User: How can an antibody grip a surface where oily side chains sit among charged and polar ones, which are costly to pull out of water? My target is a SWIM-type domain-containing protein from Euteleostomi.

Target: MDPSLPVIAEELLQEIQKSFRETSQISDELLLALRFVFGTSVVPALDLVDRQSVTRFVSPSGRTVYQVVGSSGKLYTCYASCHFCSCPAFAFSVLRKGDNLVCKHILAIYLSRATGACQEQSISNQHLTALLLPEEK

Starting antibody Fv: VH: QVQLVQSGAEVKKPGASVKVSCKASGYIFEGVAINWMRQAPGQGLEWMGWIRASGDKTKYADKFQGRVTFTLDTSISTAYMELSRLRSDDTAVYYCARPEGLPAKELAYWGQGTLVTVSS VL: DVVMTQSPLSLPVTLGQPASISCRSSQSLLDSKGDNLLHWYLQKPGQSPQLLIYKASNRASGVPDRFSGSGSGTDFTLKISRVEAEDVGVYYCMQPLEYPYTFGQGTKLEIK

Folding the sequences together gives this model.
């Protein structure tokens, strides 16, 4: 659960999780609701989920960070609890223009969690810190 | 329930083209693909490819590349399959089908089929 | 192309008796999530194919529990515990893991 999301978006994601446990898919009705709430990010996000592009890294301290592999193979680092993604669409369409509630990478994280498609990997606290820091030079 | 209703049977001469329609009873979410299959008389099922609205994406089985064209009119929830340069071995029942939702790839909803007969 | 091989191709069965259909793929049908992307369809005489079993073992909505699927990787089985007259038709296995999507040759089930 991400406290920065509108209640309607959170309730929709919870309904998707419940329905997916029963049917192993997101129905037409729920797909249309996703499109209404999250806009044009939905199809690209679903494509990322289908490719299992989302990995959750968990440290011994319980800290987590997500990485999403883009279609070009480029890695995007996302921190879902603070509603952040390193991609240009987050900076432009979410932060500056406000056209989208989330970018496709953050939405892919939410949908991967809801559908159980998120890959899990344990990492050291040192490796987690390296993922959070800007690349040198 | 989603229903897929296809256009009626066609009789064509070799060298002609045929266009089969597939109308969905409701709105087709732009990420859901409409798949096309065919079945020659007394034979098995053969996948021809799919189309979806988002990204104007198509996928054609290599066997049909260059002869088949899929189009989609989202305003009337209707997919089309056009097969050109028909031969007698294109005589078959043509089916459209789609999954129930995403990311499912099992084809849960099928049209009733369209018989295309190619004879001289 | 992934080749799907069914056996038997013809299956005469006495009413009330069990039936078993095999499907073998030329490569593993496990996807990266660990799901077996192998589906079973029944085409009754004069009808469109209908989905029976998805992901190797899950019954589609409305499918009687006398139908069951099993198997993993490359070897899959469809079983009917007690064949009824309405089960007559051609059974196909199908894989949508790799393009092109491919079907088995079909198994024709008949009441003898």
């Amino acid at each position: 659960m991400d406290p920065s999301l509108p209640v309607i978006a959170e309730e929709l994601l919870q309904e998707i999780q419940k329905s997916f446990r029963e049917t192993s898919q997101i129905s037409d009705e729920l797909l249309l609701a996703l499109r209404f709430v999250f806009g044009t990010s939905v199809v690209p996000a679903l494509d990322l989920v289908d490719r299992q592009s989302v990995t959750r890294f968990v440290s011994p301290s319980g800290r987590t960070v997500y990485q999403v592999v883009g279609s070009s193979g480029k890695l995007y680092t996302c921190y879902a609890s603070c509603h952040f993604c390193s991609c240009p669409a987050f900076a432009f369409s979410v932060l500056r223009k406000g056209d989208n509630l989330v970018c496709k990478h953050i939405l892919a994280i939410y949908l991967s969690r809801a559908t159980g498609a998120c890959q899990e990997q344990s990492i050291s606290n040192q490796h987690l810190t390296a993922l959070l820091l800007p690349e040198e030079k | 329930q989603v229903q897929l209703v296809q256009s009626g049977a066609e009789v064509k001469k070799p060298g002609a083209s045929v266009k089969v329609s597939c109308k969905a009873s409701g709105y087709i979410f732009e990420g859901v693909a409409i798949n096309w299959m065919r079945q020659a008389p007394g034979q098995g099922l053969e996948w021809m490819g799919w189309i979806r609205a988002s990204g104007d994406k198509t996928k054609y089985a290599d066997k049909f590349q260059g002869r088949v064209t899929f189009t989609l009119d989202t305003s009337i929830s209707t997919a089309y399959m056009e097969l050109s340069r028909l031969r007698s071995d294109d005589t078959a029942v043509y089916y459209c089908a789609r999954p129930e939702g995403l990311p499912a790839k099992e084809l849960a909803y099928w049209g009733q089929g369209t018989l295309v007969t190619v004879s001289s | 192309d992934v080749v799907m091989t069914q056996s038997p191709l013809s299956l005469p069965v006495t009413l009330g008796q069990p039936a078993s259909i095999s499907c073998r793929s030329s490569q593993s049908l496990l996807d990266s999530k660990g799901d077996n992307l192998l589906h079973w369809y029944l085409q009754k005489p004069g009808q469109s194919p209908q989905l029976l079993i998805y992901k190797a073992s899950n019954r589609a909505s409305g499918v009687p529990d006398r139908f069951s699927g099993s198997g993993s990787g490359t070897d899959f089985t469809l079983k009917i515990s007690r064949v009824e007259a309405e089960d007559v038709g051609v059974y196909y296995c199908m894989q949508p893991l790799e393009y092109p999507y491919t079907f088995g040759q079909g198994t024709k089930l008949e009441i003898k």

Expert: In general, it must cover the oily groups while finding partners for any polar ones it buries. Every structure and binding effect here comes from computation, not experiment. Numbering runs sequentially along each chain, and antibody residues are marked heavy or light.

User: Heavy G31 grazes target V43, and heavy P103 rests on target F20. Does heavy G31V/P103Y reduce affinity?

Expert: No, it raises predicted affinity greatly and becomes the current lead. Heavy V31 meets target V43 and L46, while heavy Y103 covers target F20 and I26. The antibody shifts, bringing heavy I28 against target L31 and L32. Both larger side chains probably bury more oily surface, though this mutant cannot separate their contributions.

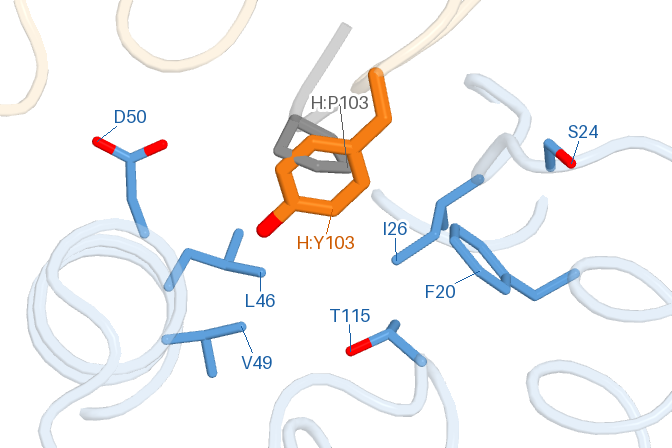
Heavy P103Y near target F20, I26 and D50, with the old side chain gray, the new one orange and target residues blue. Dashes in these pictures mark polar contacts in a single prediction; the text follows the consensus of the predictions, so the two can differ.

User: Heavy E100 lies against target Q25, and light D35 brushes target S24. What does heavy E100P/light D35S do to affinity?

Expert: It raises computed affinity, so both edits join the current lead. Heavy P100 makes a backbone-to-backbone hydrogen bond with target D28, and light S35 has no lasting contact. Proline may hold the loop in a useful shape, or shedding two negative charges may suit this acidic site.

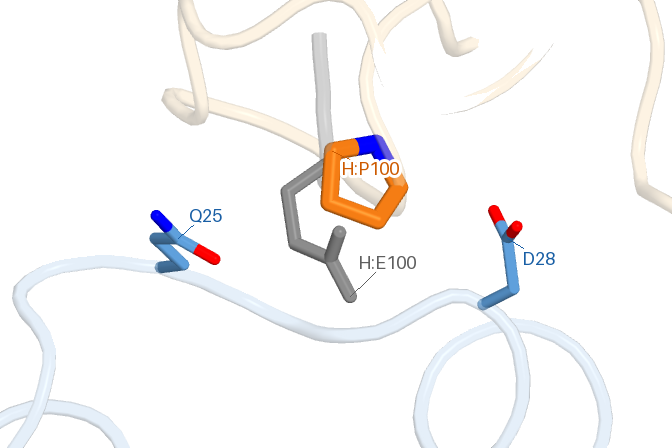
Heavy E100P beside target Q25 and D28.

User: Heavy L102 touches target I26, L31 and L46, and light K55 hydrogen-bonds to target T23's backbone. Would switching to heavy L102M/light K55E improve the current lead?

Expert: No, the prediction is a lateral change, so the current lead stays. Heavy M102 keeps leucine's backbone bond to target I26 and trades target L31 for D50, while light E55 only skims target Q25. That preserved backbone bond may explain the tolerance.

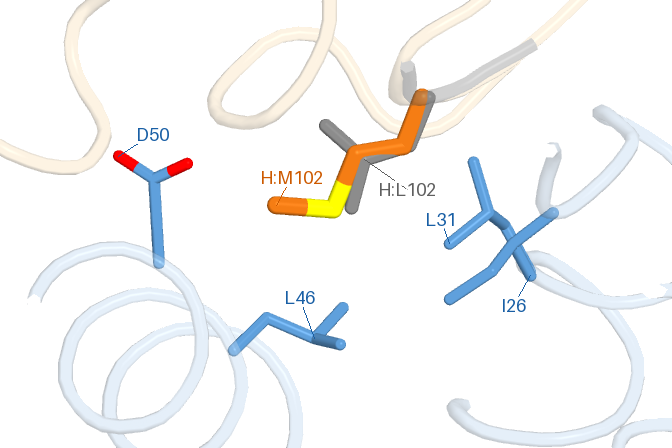
Heavy L102M among target I26, L31, L46 and D50.

User: Heavy Y103 covers target F20 and I26, and heavy A104 sits against target Q25. Where does heavy Y103W/A104L land relative to the current lead?

Expert: Far below it in predicted binding. No reliable bound arrangement emerges, so there are no contacts to interpret. Crowding is plausible, but either enlargement could be responsible.

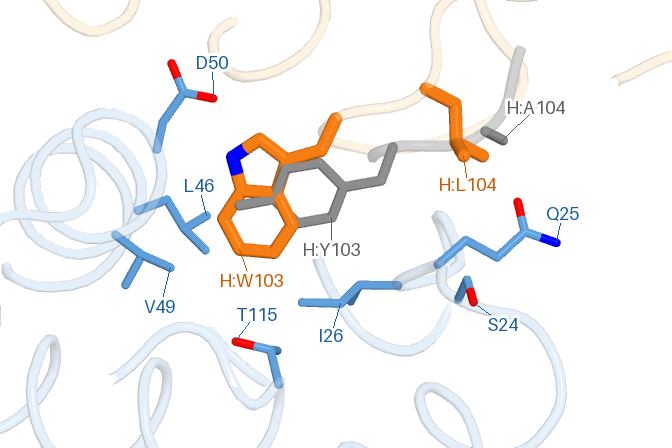
Heavy Y103W/A104L with target Q25, I26, L46 and D50.

User: Heavy Y27 grazes target D28 and L32, and heavy R52 forms a salt bridge with target D50. Does heavy Y27W/R52M reduce affinity?

Expert: Yes, modelled affinity falls. Heavy W27 settles against target L32 and R35, but heavy M52 finds no steady partner, and heavy E30 loses its salt bridge to target R35. The lost charge pairs probably outweigh the added packing.

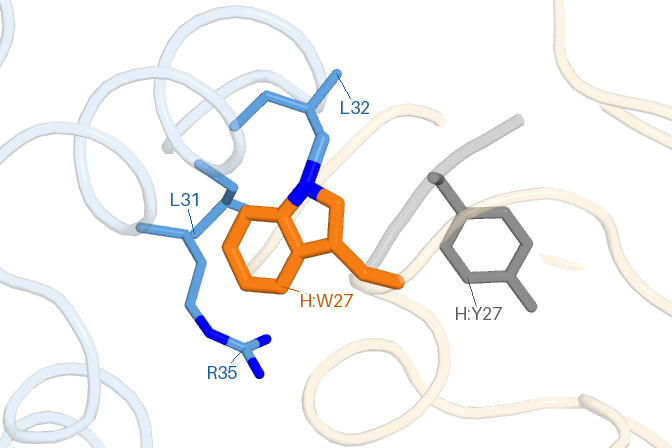
Heavy Y27W near target L31, L32 and R35, with the old antibody laid onto the new pose.

User: What does heavy R52H alone do, replacing that same partner of target D50?

Expert: It reduces predicted affinity. Histidine makes no stable contact, and heavy G55's backbone bond to target D47 disappears, as in the methionine mutant. Shorter and mostly neutral, histidine likely lacks the reach and charge that suit arginine to this spot.

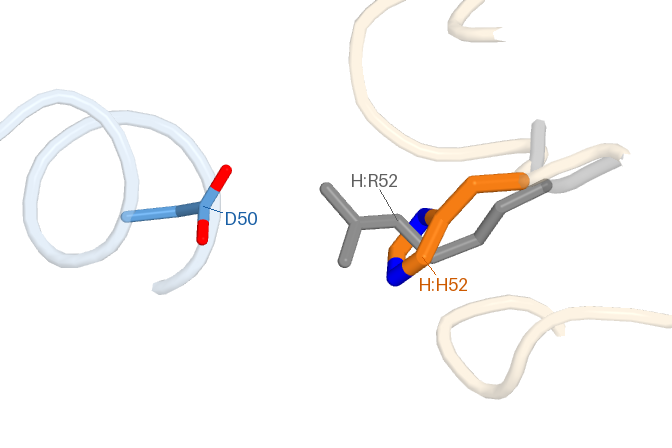
Heavy R52H with target D50.

User: Heavy P100 bonds to target D28, backbone to backbone. Would adopting heavy P100H be an improvement?

Expert: No, it is a predicted setback. Histidine only brushes target Q25, S27 and D28, and the bond is gone. Proline's ring restricts the backbone, which may keep its carbonyl aimed at the target.

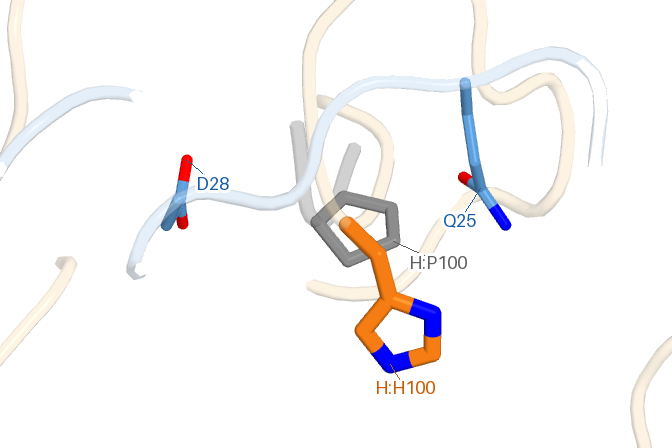
Heavy P100H beside target Q25 and D28.

User: Heavy V31 now contacts target L31 and L46, and heavy P100 has that bond to target D28. Where does heavy V31I/P100Q land?

Expert: Below the current lead, by computation. Heavy I31 meets target V43 and L46, while heavy Q100 hydrogen-bonds to target Q25 instead of D28. Losing proline is the likelier cause, given the histidine mutant, but isoleucine's effect is not isolated.

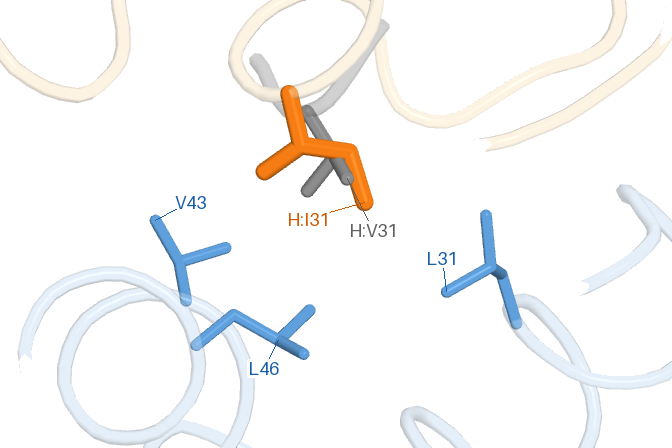
Heavy V31I among target L31, V43 and L46.

User: Heavy L102 nestles against target I26, L31 and L46. Does heavy L102F reduce affinity?

Expert: No, expected affinity is about the same, and leucine stays. Phenylalanine touches those same residues and retains the backbone bond to target I26. Together with the methionine result, this suggests room for several hydrophobic shapes.

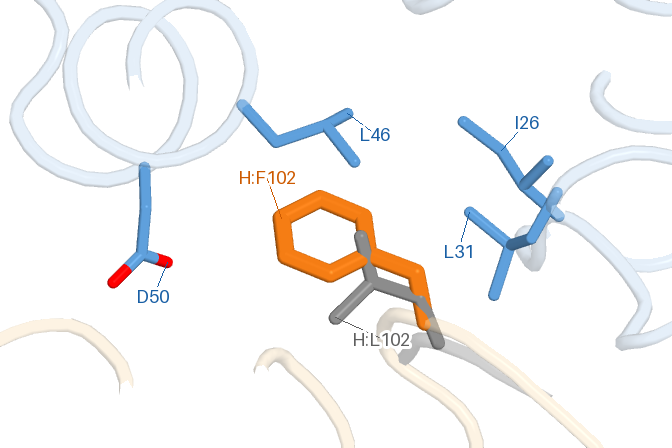
Heavy L102F among target I26, L31, L46 and D50.

User: Heavy I28 lies along target L31, L32 and R35. What does heavy I28M do to affinity?

Expert: It leaves predicted affinity essentially alone, so isoleucine remains. Methionine still reaches target L31 and R35, apparently offering comparable hydrophobic cover.

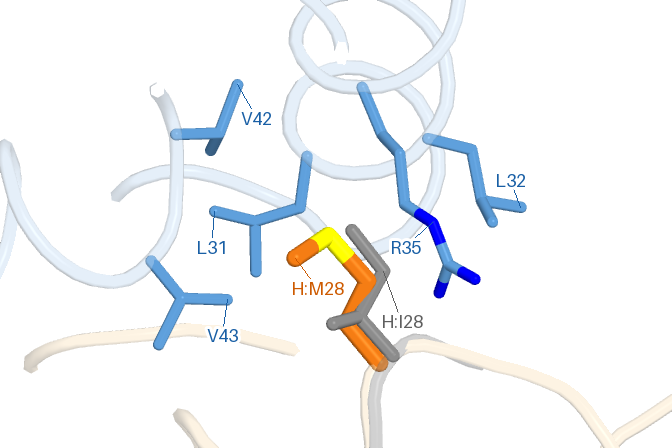
Heavy I28M near target L31, L32 and R35.

User: Heavy A104 rests on target Q25, and light K33 hydrogen-bonds to target S24. Would heavy A104S/light K33N improve on the current lead?

Expert: No, modelled binding weakens. Heavy S104 adds a hydrogen bond to target Q25, but heavy E106 loses its own to that residue, and light N33 scarcely reaches target S24. The new bond seems not to repay the losses, though neither edit can be singled out.

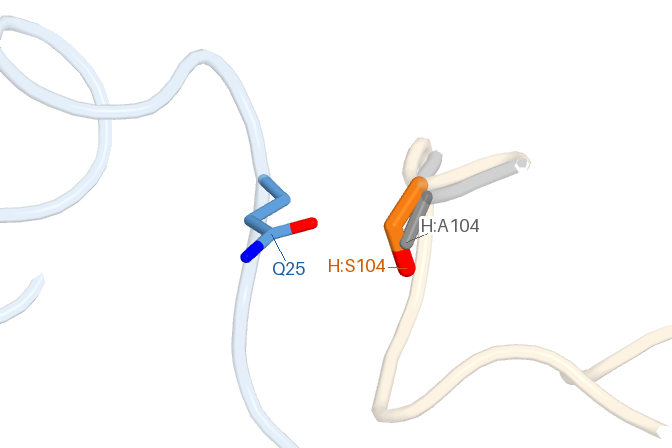
Heavy A104S beside target Q25.

User: Heavy Y103 leans on target F20 and I26. Where does heavy Y103S land?

Expert: Far below the current lead in the predictions. Serine touches target Q25 instead, the antibody shifts, and heavy I28 comes away from target L31, L32 and R35. This single edit suggests that the tyrosine ring anchors the wider interface.

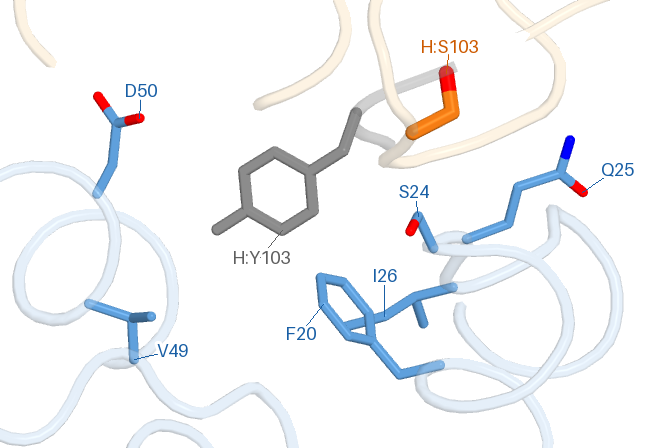
Heavy Y103S with target F20, Q25, I26 and D50.

User: Heavy S54 skims target V43 and D47, and heavy R98 forms a salt bridge with target D28. Does heavy S54T/R98T reduce affinity?

Expert: Yes, computed affinity drops sharply. Heavy T54 sits against target D47, but heavy T98 has no steady contact. Depriving target D28 of its positive partner is the probable cost, although the paired edits leave that unproven.

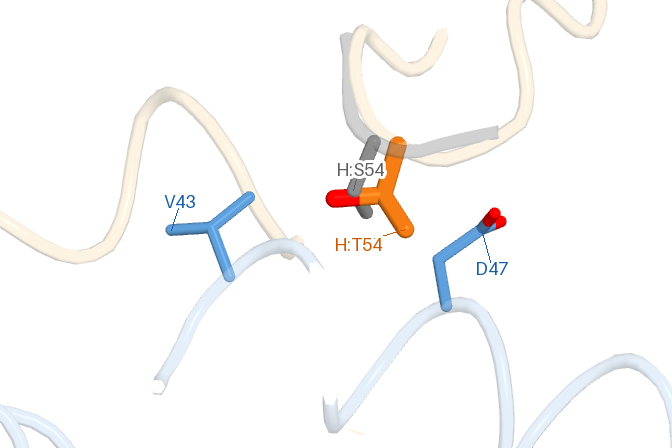
Heavy S54T near target V43 and D47.

User: Starting again from serine's faint contact with target V43 and D47, what does heavy S54L do?

Expert: It raises predicted affinity and joins the current lead. Leucine fits against target L46, D47 and D50, and heavy Y103 gains a hydrogen bond to target D50. Some contacts elsewhere lapse, including heavy L102's with target L31, but filling space that serine leaves open appears to outweigh them.

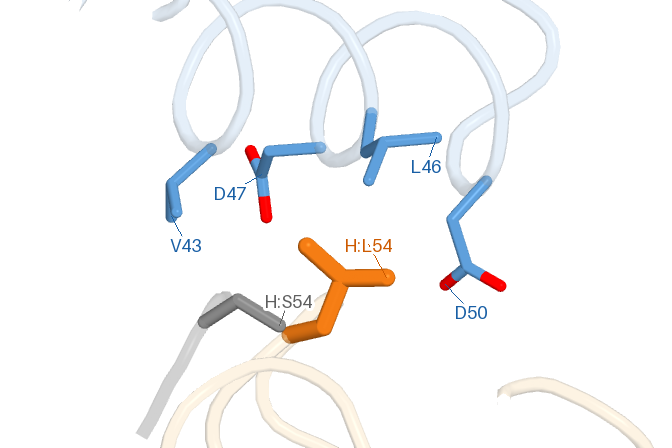
Heavy S54L among target V43, L46, D47 and D50.

User: Light K33 now hydrogen-bonds to target S24 and the backbone of target F20 and R21. Would light K33L be an improvement?

Expert: No, it is a sideways move in modelled binding, so lysine stays. Leucine rests on target T23 and S24, and heavy G101 gains a backbone bond to target D28. These may offset the lost hydrogen bonds.

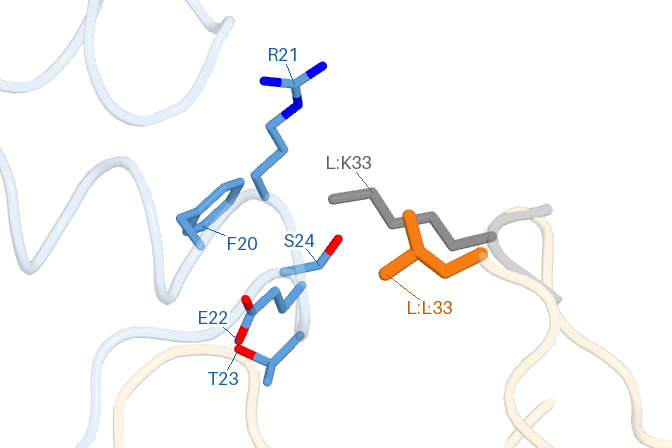
Light K33L beside target F20, R21, T23 and S24.

User: Which design is best overall?

Expert: The one carrying heavy G31V/S54L/E100P/P103Y and light D35S. It is predicted to bind far better than the start, with a confidently modelled interface.

Its sequence: VH: QVQLVQSGAEVKKPGASVKVSCKASGYIFEVVAINWMRQAPGQGLEWMGWIRALGDKTKYADKFQGRVTFTLDTSISTAYMELSRLRSDDTAVYYCARPPGLYAKELAYWGQGTLVTVSS VL: DVVMTQSPLSLPVTLGQPASISCRSSQSLLDSKGSNLLHWYLQKPGQSPQLLIYKASNRASGVPDRFSGSGSGTDFTLKISRVEAEDVGVYYCMQPLEYPYTFGQGTKLEIK

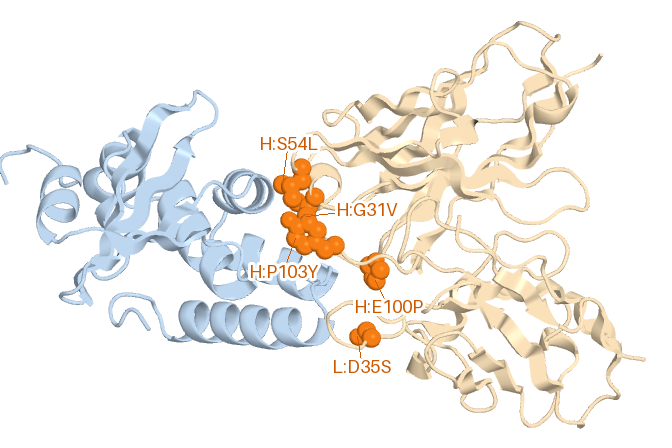
The whole final complex, with the target pale blue, the antibody pale orange and side chains that differ from the start as orange spheres.

User: What does this target want from a binder?

Expert: The predictions favor hydrophobic cover bordered by positive charges, mostly from the heavy chain. Tyrosine suits heavy 103, where its ring meets target F20 and it hydrogen-bonds to target D50. Heavy V31 and L54 cover target L46, while heavy Y27 and I28 cover target L32 and L31. Heavy R52 and K57 pair with target D50, and heavy R98 with target D28.

Backbone bonds appear to matter too: heavy P100 to target D28, and heavy L102 to target I26. Proline is preferred at the first, whereas leucine, phenylalanine and apparently methionine all serve at the second. Heavy 28 also accepts methionine, and light 33 takes lysine or leucine.

The predictions argue against shrinking heavy Y103 to serine or replacing heavy P100 or R52. On the less direct evidence of paired edits, they also discourage removing heavy R98, enlarging heavy 103 and 104 together, and combining heavy A104S with light K33N.